The target was a bacterial fumarylacetoacetase-like C-terminal domain-containing protein.

Target sequence: MSRPSKIVCIGRNYAEHARELGNDVPTEPLFFLKPPSSLIGDGEAIVLPPQSERVEFEGEIAVVIGKALRNASEAKALEAIAGVVALNDVTARDLQRKDSQWTRAKGYDTFCAVGTPRLGTFDFGALELVTRVNGVERQRARGSDMVFSVPFLVSYVSQVMTLEPGDLVATGTPAGVGPLAPGDVVEVEILGVSSVRNPVA

Starting minibinder sequence: MSEEERKKKEKAERMLKRAEELLGEAIELIKSGAPKEEILKGLQKVRDVIHAMDEGNVWEPVKAVDAIDKEVDKLQAEVEASQ

The two are predicted to dock like this:
């Protein structure tokens, strides 16, 4: 199985309670890359790097690209999606706050945990994401909570760069993020569809 | 300071103030003996504000944000350890 050529991650895609948090609802997506070298699978350890004092989980619904795609409409973007997968966009939060570019904070080895994809056609709005740390629920959201729809996001990214078969697009993380400590076990699940579970070292 | 930088600074100040308000509310819940679940939800709201600031690259002193996160972590650990 070939590794993706790129992992594209969306920020600012959940704005539930924006007013209560003192924040604005975003008008366009933010996105960045995680290197494919950051990938781990189910059961592999998230390794806390010595340079960071605060590593956080970010449970996300991700889609797998099944066809090459460039400058695509939303309809073509939808056709190009091969499936969905649970993803943990692990982040060195303290480094993110220091760096003007997020490559280091998002890009450490083990910082992208990905489950087994579920191939097929999905009602993305109906998908439900849950993140648990040590069995305790920390995040829960539905795809319908997203500010930008999955086909829109894939279309938007395709206007910037060619998406290739096997590439991942992680669609953002909802409320409930928090730190990971040595000995924790974190699980990201798209209920009944895909999950990934990782010990923290 | 450009107008864009000023707006970003004002947003950072507003959101930092909101995080501090929510932290104060969570502390009042602790003092009043509120249920553990209610206290933990209040502490998570503080983290959610900080996360929104992080995603926005909002101007603000890094030390202030880090200090709030550390206080939330400490309070959460104390609450989870208590019966």
């Amino acid at each position: 199985m070939s590794r993706p050529s790129k992992i594209v991650c969306i920020g600012r895609n959940y704005a539930e309670h924006a007013r209560e948090l003192g924040n604005d609802v975003p008008t366009e997506p933010l996105f960045f890359l995680k290197p494919p070298s950051s990938l781990i699978g189910d059961g592999e350890a998230i390794v806390l790097p010595p340079q960071s004092e605060r590593v956080e989980f970010e449970g996300e619904i991700a889609v797998v690209i099944g066809k090459a795609l460039r400058n695509a409409s939303e309809a073509k973007a939808l056709e190009a999606i091969a499936g969905v997968v649970a993803l943990n966009d692990v982040t060195a939060r303290d480094l993110q706050r220091k760096d003007s570019q997020w490559t280091r904070a998002k890009g450490y080895d083990t910082f992208c945990a990905v489950g087994t994809p579920r191939l097929g056609t999905f009602d993305f709005g109906a998908l439900e994401l849950v993140t648990r740390v040590n069995g305790v629920e920390r995040q829960r959201a539905r795809g319908s909570d997203m500010v930008f729809s999955v086909p829109f996001l894939v279309s938007y990214v395709s206007q910037v760069m060619t998406l290739e078969p096997g590439d991942l697009v992680a669609t953002g993380t909802p409320a409930g993020v928090g730190p990971l400590a040595p000995g924790d076990v974190v699980e990201v699940e798209i209920l009944g569809v895909s999950s990934v579970r990782n010990p923290v070292a | 300071m450009s107008e864009e930088e000023r707006k970003k600074k004002e947003k950072a100040e507003r959101m930092l103030k909101r995080a501090e308000e929510l932290l104060g509310e969570a502390i009042e819940l602790i003092k009043s003996g509120a249920p553990k679940e209610e206290i933990l939800k209040g502490l998570q709201k503080v983290r959610d504000v900080i996360h929104a600031m992080d995603e926005g690259n909002v101007w603000e002193p890094v030390k202030a944000v880090d200090a709030i996160d550390k206080e939330v972590d400490k309070l959460q650990a104390e609450v989870e350890a208590s019966q």

All structures and binding effects described here were computed, and none was measured by experiment.

## Design 1: E55W/D73R

The starting binder served as the first baseline. Its Glu55, in helix 2, lay against target Arg12 and hydrogen-bonded to that residue's backbone, while Asp73, in helix 3, formed a salt bridge with target Arg54. The predicted verdict on E55W/D73R was a severely impaired binder.

The variant could not be placed reliably on the target. Tryptophan may have been too bulky, and the new arginine may have repelled target Arg54, but their effects could not be separated.

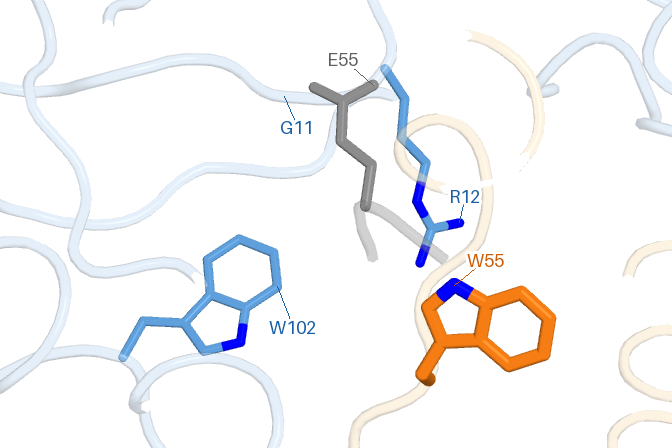
E55W laid onto the baseline pose, with the old side chain gray, the new one orange, and target Gly11, Arg12 and Trp102 blue. The close-ups each come from a single predicted structure, whose polar contacts are dashed; the discussion ignores those that don't recur across predictions.

## Design 2: A52S

Binder Ala52, in helix 2, rested against target Asn23. With A52S, the complex was expected to form about as readily, and the baseline was kept.

The serine hydrogen-bonded to target Asn23, while binder Arg14 lost its bond to the backbone of target Gly22. A hydroxyl must give up water to bond across an interface, so the net gain was probably small.

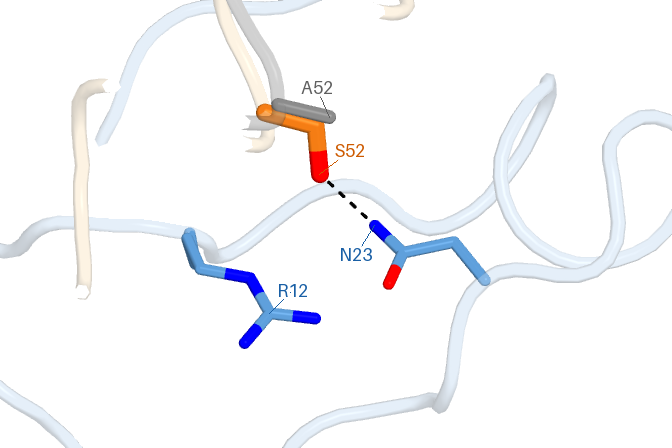
A52S beside target Arg12 and Asn23.

## Design 3: R14T/K45S/R47L/D54T

Binder Arg14, in helix 1, bonded to the backbone of target Gly22. In helix 2, Lys45 paired with target Glu20, Arg47 lay by target Arg54 and Pro179, and Asp54 bridged target Arg93 and Arg97. With all four mutated, the interface was predicted to bind far worse.

No dependable binding arrangement emerged. Removing so many charged side chains plausibly disrupted the match between the surfaces, although no single mutation could be blamed.

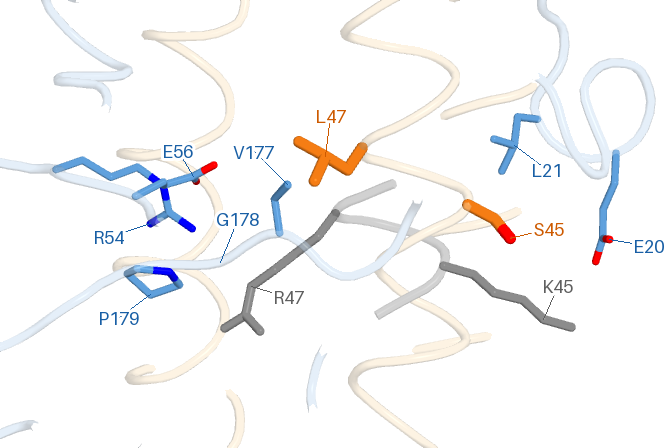
R47L and K45S laid onto the baseline pose, near target Glu20, Arg54 and Pro179.

## Design 4: E71K

Binder Glu71, in helix 3, had no lasting contact with the target. For modelled binding, E71K was beneficial, and this design became the baseline.

Lys71 made no lasting contact either. Elsewhere, binder Glu60 gained a salt bridge to target Arg97, binder Glu55 approached target Glu58, and binder Arg14 lost its hydrogen bond. The benefit was presumably indirect, perhaps through a changed charge distribution.

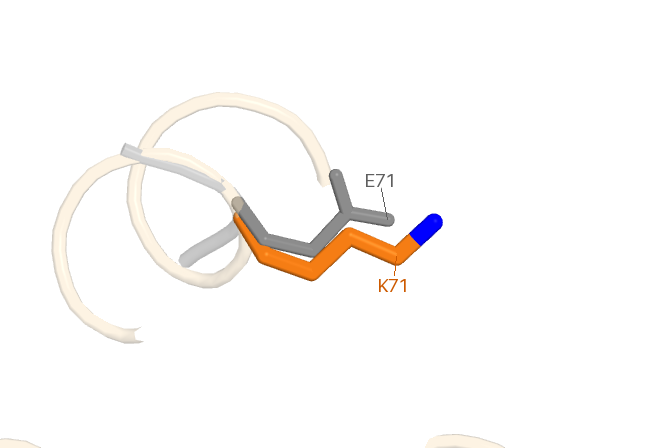
E71K, with no target residue near enough to be drawn.

## Design 5: E60D

Binder Glu60, in the loop between helices 2 and 3, now paired with target Arg97. The E60D variant showed greatly reduced predicted binding and was discarded.

Aspartate kept the charge but was one methylene shorter, and it no longer held contact with the target. That loss alone need not explain so large a drop, since aspartate may also have suited the loop's conformation poorly.

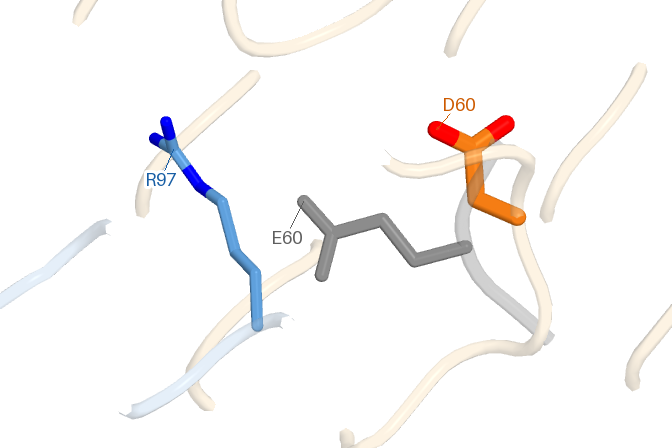
E60D beside target Arg97.

## Design 6: I50L/H51L/E55Q/N57G

In binder helix 2, Ile50 grazed target Arg97, His51 hydrogen-bonded to target Glu58 and lay against Val177, and Glu55 bonded to the backbone of target Arg12. Loop residue Asn57 brushed that same Arg12. Put simply, the four mutations were predicted to make the binder stick less tightly, and they were dropped.

Leu51 still touched target Val177 but could not bond to Glu58, while Gln55 moved its hydrogen bond to the backbone of target Gly11. Leu50 remained marginal and Gly57 lost contact. The missing histidine bond and a more flexible loop were both possible costs.

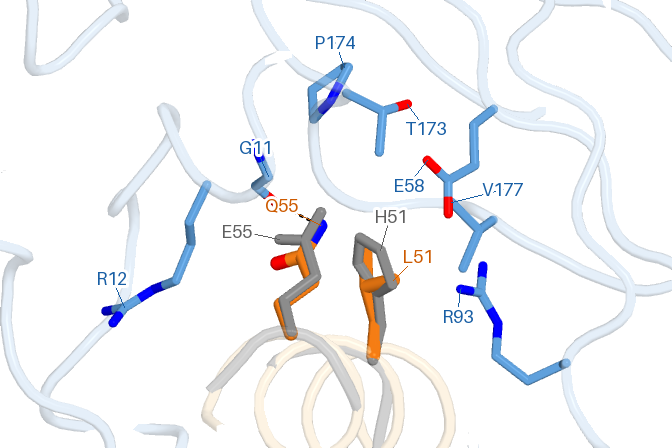
E55Q and H51L among target Gly11, Arg12, Glu58 and Val177.

## Design 7: I50L/D66Y

Binder Ile50 only skimmed target Arg97, whereas Asp66, in helix 3, formed a salt bridge with it. The computed verdict on I50L/D66Y was an impaired binder, so the baseline stood.

Tyr66 lay against target Asp94 and Arg97 and bonded to the backbone of the former. Binder Glu60 and Val62 both lost their hold on target Arg97, suggesting that the large ring disturbed the fit around this arginine.

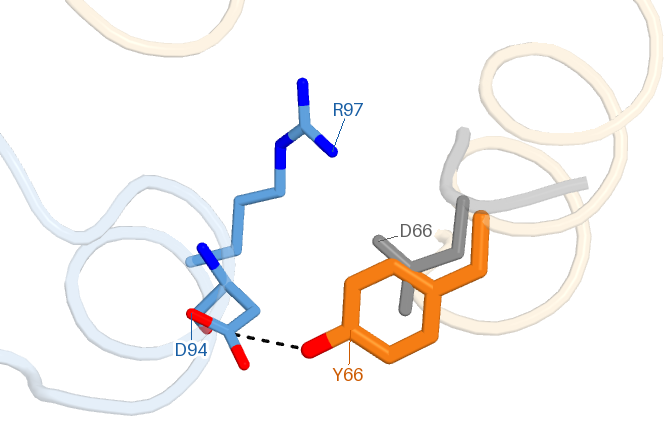
D66Y beside target Asp94 and Arg97.

## Design 8: D73I

Binder Asp73 paired with target Arg54 from helix 3. After D73I, the complex was expected to form less readily, and aspartate was retained.

Isoleucine touched target Arg54 but could not complement its charge. Binder Gln44 also lost its contacts with target Gly176 and Val177, and a new salt bridge from binder Arg47 to target Glu56 evidently did not compensate. This single mutation suggested that position 73 benefited from an acid.

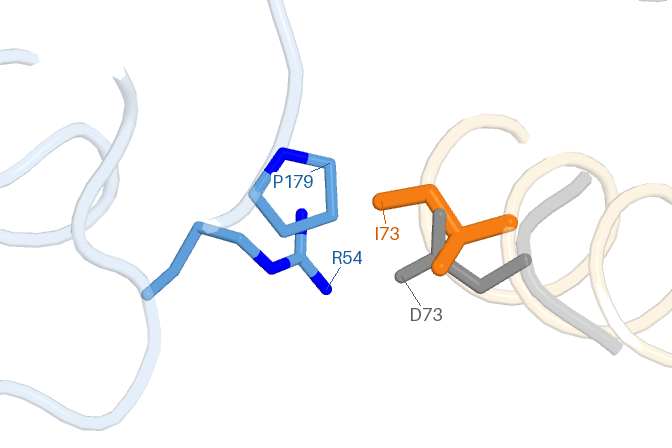
D73I near target Arg54 and Pro179.

## Design 9: V49F/A52F

In binder helix 2, Val49 sat against target Leu21, and Ala52 lightly touched target Asn23. The V49F/A52F interface was modelled to bind worse, and neither mutation was kept.

Phe49 still met target Leu21, and Phe52 reached target Arg12, Asn23 and Pro26. However, binder Lys11 lost its bonds to target Asn23 and Asp24, and binder Met15 came away from Asn23. The rings may have gained their contacts by displacing those of helix 1.

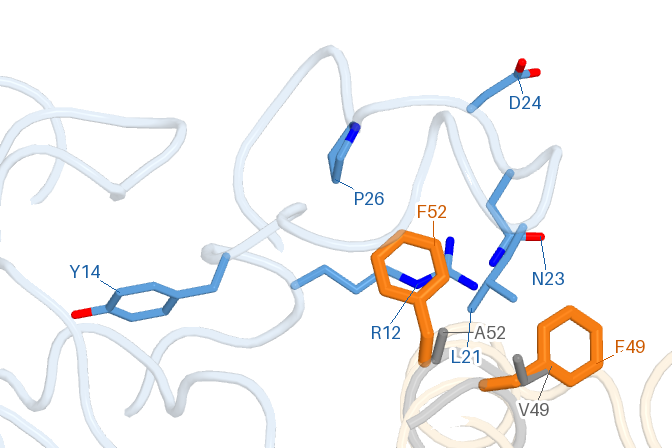
A52F and V49F among target Arg12, Leu21, Asn23 and Pro26.

## Design 10: R18I/D69E

Binder Arg18, in helix 1, bonded to the backbone of target Glu20 and leaned on Leu21. Binder Asp69, in helix 3, bridged target Arg54 and Arg97. For predicted binding, R18I/D69E was harmful, leaving the baseline unchanged.

Glu69 preserved the bridges, but Ile18 scarcely reached the target, and binder Lys45 and Glu60 lost their salt bridges. The loss of arginine's reach and hydrogen bond was a plausible cause, though the longer acid could have contributed.

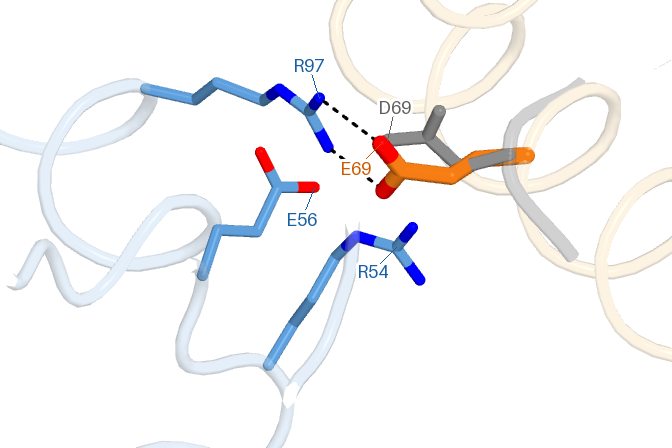
D69E beside target Arg54, Glu56 and Arg97.

## Design 11: H51V/E60A

Binder His51 contacted target Glu58 and Val177, while binder Glu60 paired with target Arg97. The H51V/E60A variant showed reduced binding in the prediction and was set aside.

Val51 lay against target Arg93 and Val177, and Ala60 made no lasting contact. Binder Glu55 exchanged its bond to target Arg12 for salt bridges to target Arg93 and Lys106. As in design 6, a nonpolar residue at position 51 forfeited the histidine's hydrogen bond, a likely cost that neither design isolated.

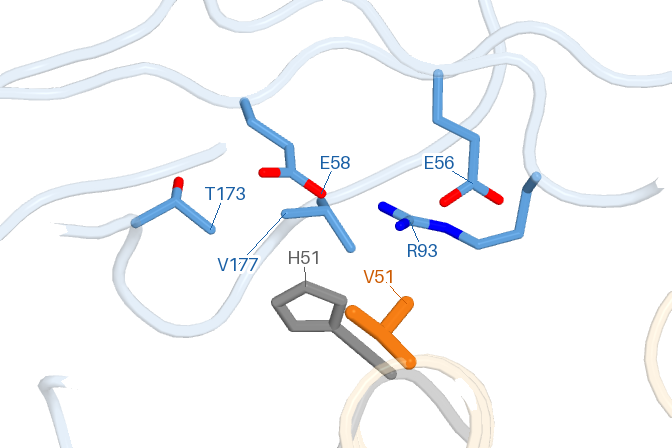
H51V among target Glu58, Arg93 and Val177.

## Design 12: D54A

Binder Asp54, late in helix 2, formed salt bridges with target Arg93 and Arg97. In short, D54A was expected to loosen the binder's grip, and it was not adopted here.

Alanine only brushed these arginines, and binder Glu60 and Val62 also lost contact with target Arg97. In this baseline, the aspartate may have helped hold that arginine in position for its other partners.

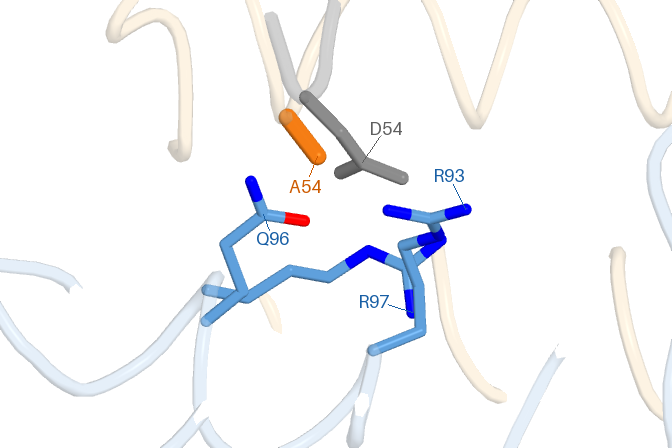
D54A beside target Arg93, Gln96 and Arg97.

## Design 13: R47L/Q76D

Binder Arg47 lay near the like charge of target Arg54, and Gln76, in binder helix 3, grazed target Arg138. The prediction judged R47L/Q76D a greatly impaired binder, and the baseline remained.

The variant had no reliable position on the target. Removing a repulsion and placing an acid near an arginine might both have seemed helpful, so the earlier contacts did not explain the result.

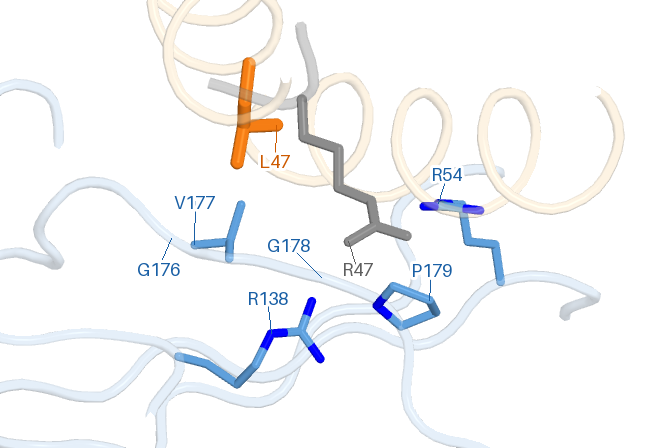
R47L laid onto the baseline pose, near target Arg54, Arg138, Val177 and Pro179.

## Design 14: E60I/D66E

Binder Glu60 and Asp66 each paired with target Arg97. With E60I/D66E, the complex was predicted to form more readily, and this design became the baseline.

Neither new residue made more than light contact with that arginine, while binder Glu55 settled against target Trp102 and binder Lys11 approached target Arg12. The salt bridges were thus dispensable here, so a lost bridge was probably not the whole explanation for design 5. Better packing near the loop may have helped, but neither mutation could be credited alone.

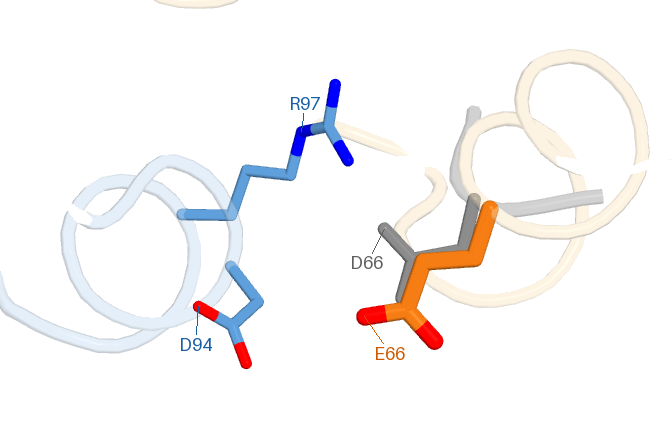
D66E beside target Asp94 and Arg97.

## Design 15: I50L/D54A/W59I/K71E

Binder Ile50 grazed target Arg97, and binder Asp54 still bridged target Arg93 and Arg97. Trp59 in the binder's loop and Lys71 in helix 3 had no lasting target contacts. The mutated interface was computed to bind better, and all four mutations entered the baseline, restoring the original Glu71.

Leu50 and Ala54 touched the target only lightly, and Ile59 and Glu71 made no steady contact. However, binder His51 now rested on target Arg93, and binder Ile60 on target Arg97. Such packing may have replaced the aspartate's role. D54A, unfavorable alone in design 12, was therefore acceptable in different surroundings.

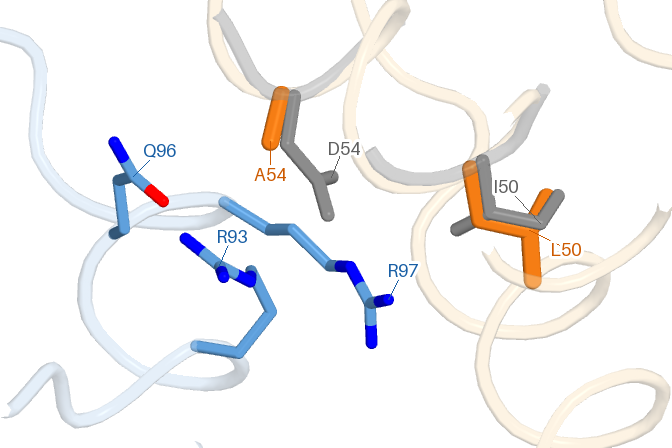
D54A and I50L near target Arg93, Gln96 and Arg97.

## Design 16: M15L/R47I/L50D/D69E

Binder Met15, in helix 1, touched target Asn23. Binder Arg47 lay near target Arg54, Leu50 skimmed target Arg97, and Asp69 bridged both target arginines. For predicted binding, the combined mutations were harmful, and none was retained.

Ile47 now met target Val177, while the other new residues kept their predecessors' contacts. Nothing there clearly explained the decline, although replacing Arg47 had again accompanied a poorer result.

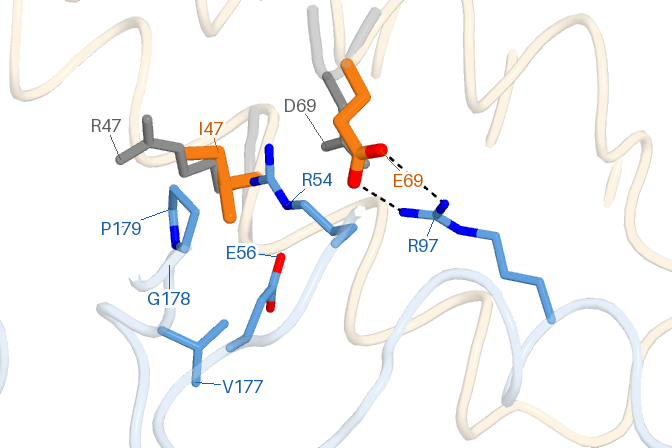
D69E and R47I among target Arg54, Glu56, Arg97 and Val177.

## Design 17: R47A/D69K

Binder Arg47 and Asp69 both lay by target Arg54, with the aspartate pairing with it and with target Arg97. The R47A/D69K variant showed sharply reduced modelled binding and was rejected.

Ala47 lost contact, and Lys69 replaced the salt bridges with a positive charge beside target Arg54. Binder Glu55 also let go of target Arg12. Charge reversal was the likeliest cost, despite new polar contacts elsewhere, but R47A may have shared the blame.

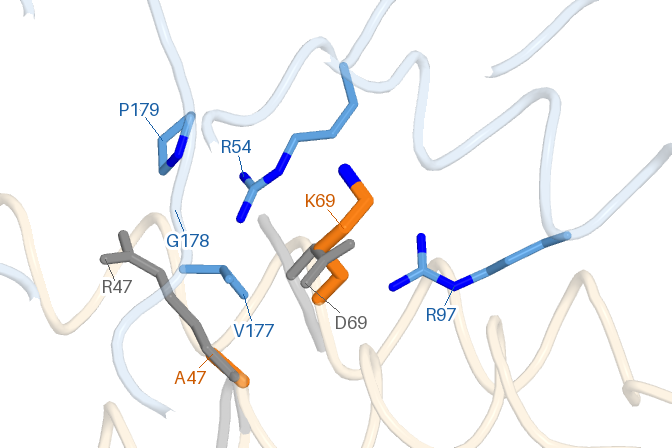
D69K and R47A near target Arg54, Arg97 and Pro179.

## Design 18: K11I/A54E

Binder Lys11, in helix 1, paired with target Asp24 near Arg12, while binder Ala54 brushed the target patch around Arg93 and Arg97. Put plainly, K11I/A54E was predicted to make the binder stick far less tightly, and the baseline was kept.

Glu54 restored salt bridges to target Arg93 and Arg97, but Ile11 merely touched target Asp24. Binder Met15 came away from target Asn23, and binder Arg18 lost its bond to target Glu20. Weaker anchoring of helix 1 may have outweighed the new bridges, or glutamate may itself have fitted poorly.

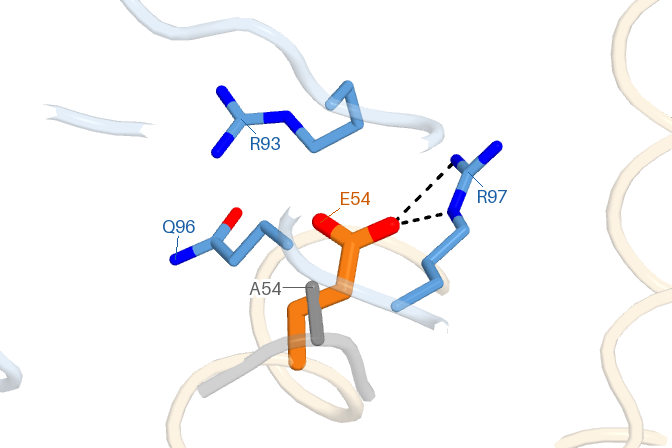
A54E beside target Arg93, Gln96 and Arg97.

## What the predictions favored

Design 15 was the best overall, with far better predicted binding than the starting binder, from which it differed by I50L/D54A/W59I/E60I/D66E.

Final sequence: MSEEERKKKEKAERMLKRAEELLGEAIELIKSGAPKEEILKGLQKVRDVLHAMAEGNVIIPVKAVEAIDKEVDKLQAEVEASQ

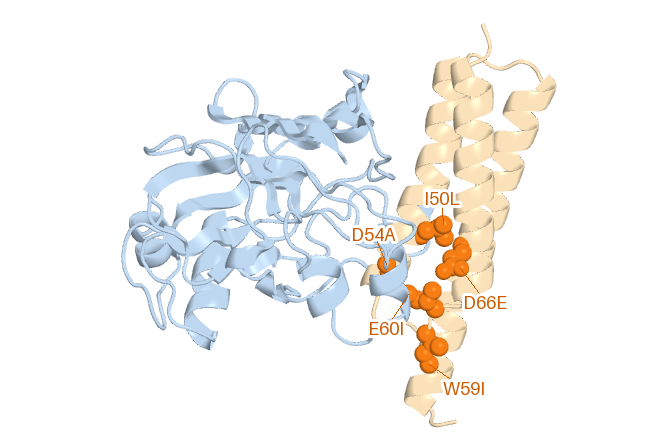
The final complex, with the target pale blue, the binder pale orange, and side chains that differ from the start as orange spheres.

The predictions favored acids on binder helix 3 facing the target's arginines. Asp73 met target Arg54, Asp69 met target Arg54 and Arg97, and Glu80 met target Arg138, though only Asp73 was tested alone. Around target Arg97, nonpolar contact from binder Ile60, Val62 and Val65 served well, and with the remodelled loop, position 54 could be alanine.

On helix 2, the favored binder kept polar Gln44 and Asp48 for the backbone of target Val177 and Gly176, His51 for target Glu58, Glu55 for target Arg12, and Lys45 for target Glu20. Compact residues at binder positions 49 and 52 fitted against target Leu21 and Asn23. On helix 1, the long side chains of Lys11, Met15 and Arg18 held the target stretch from Glu20 to Asp24.

The predictions disfavored aspartate at binder position 60 and isoleucine at 73. With less certainty, because the mutations came in groups, they argued against positive charge at 69 or 73, aromatic bulk at 49, 52, 55 or 66, and nonpolar replacements for Lys11, Arg18, Arg47 or His51.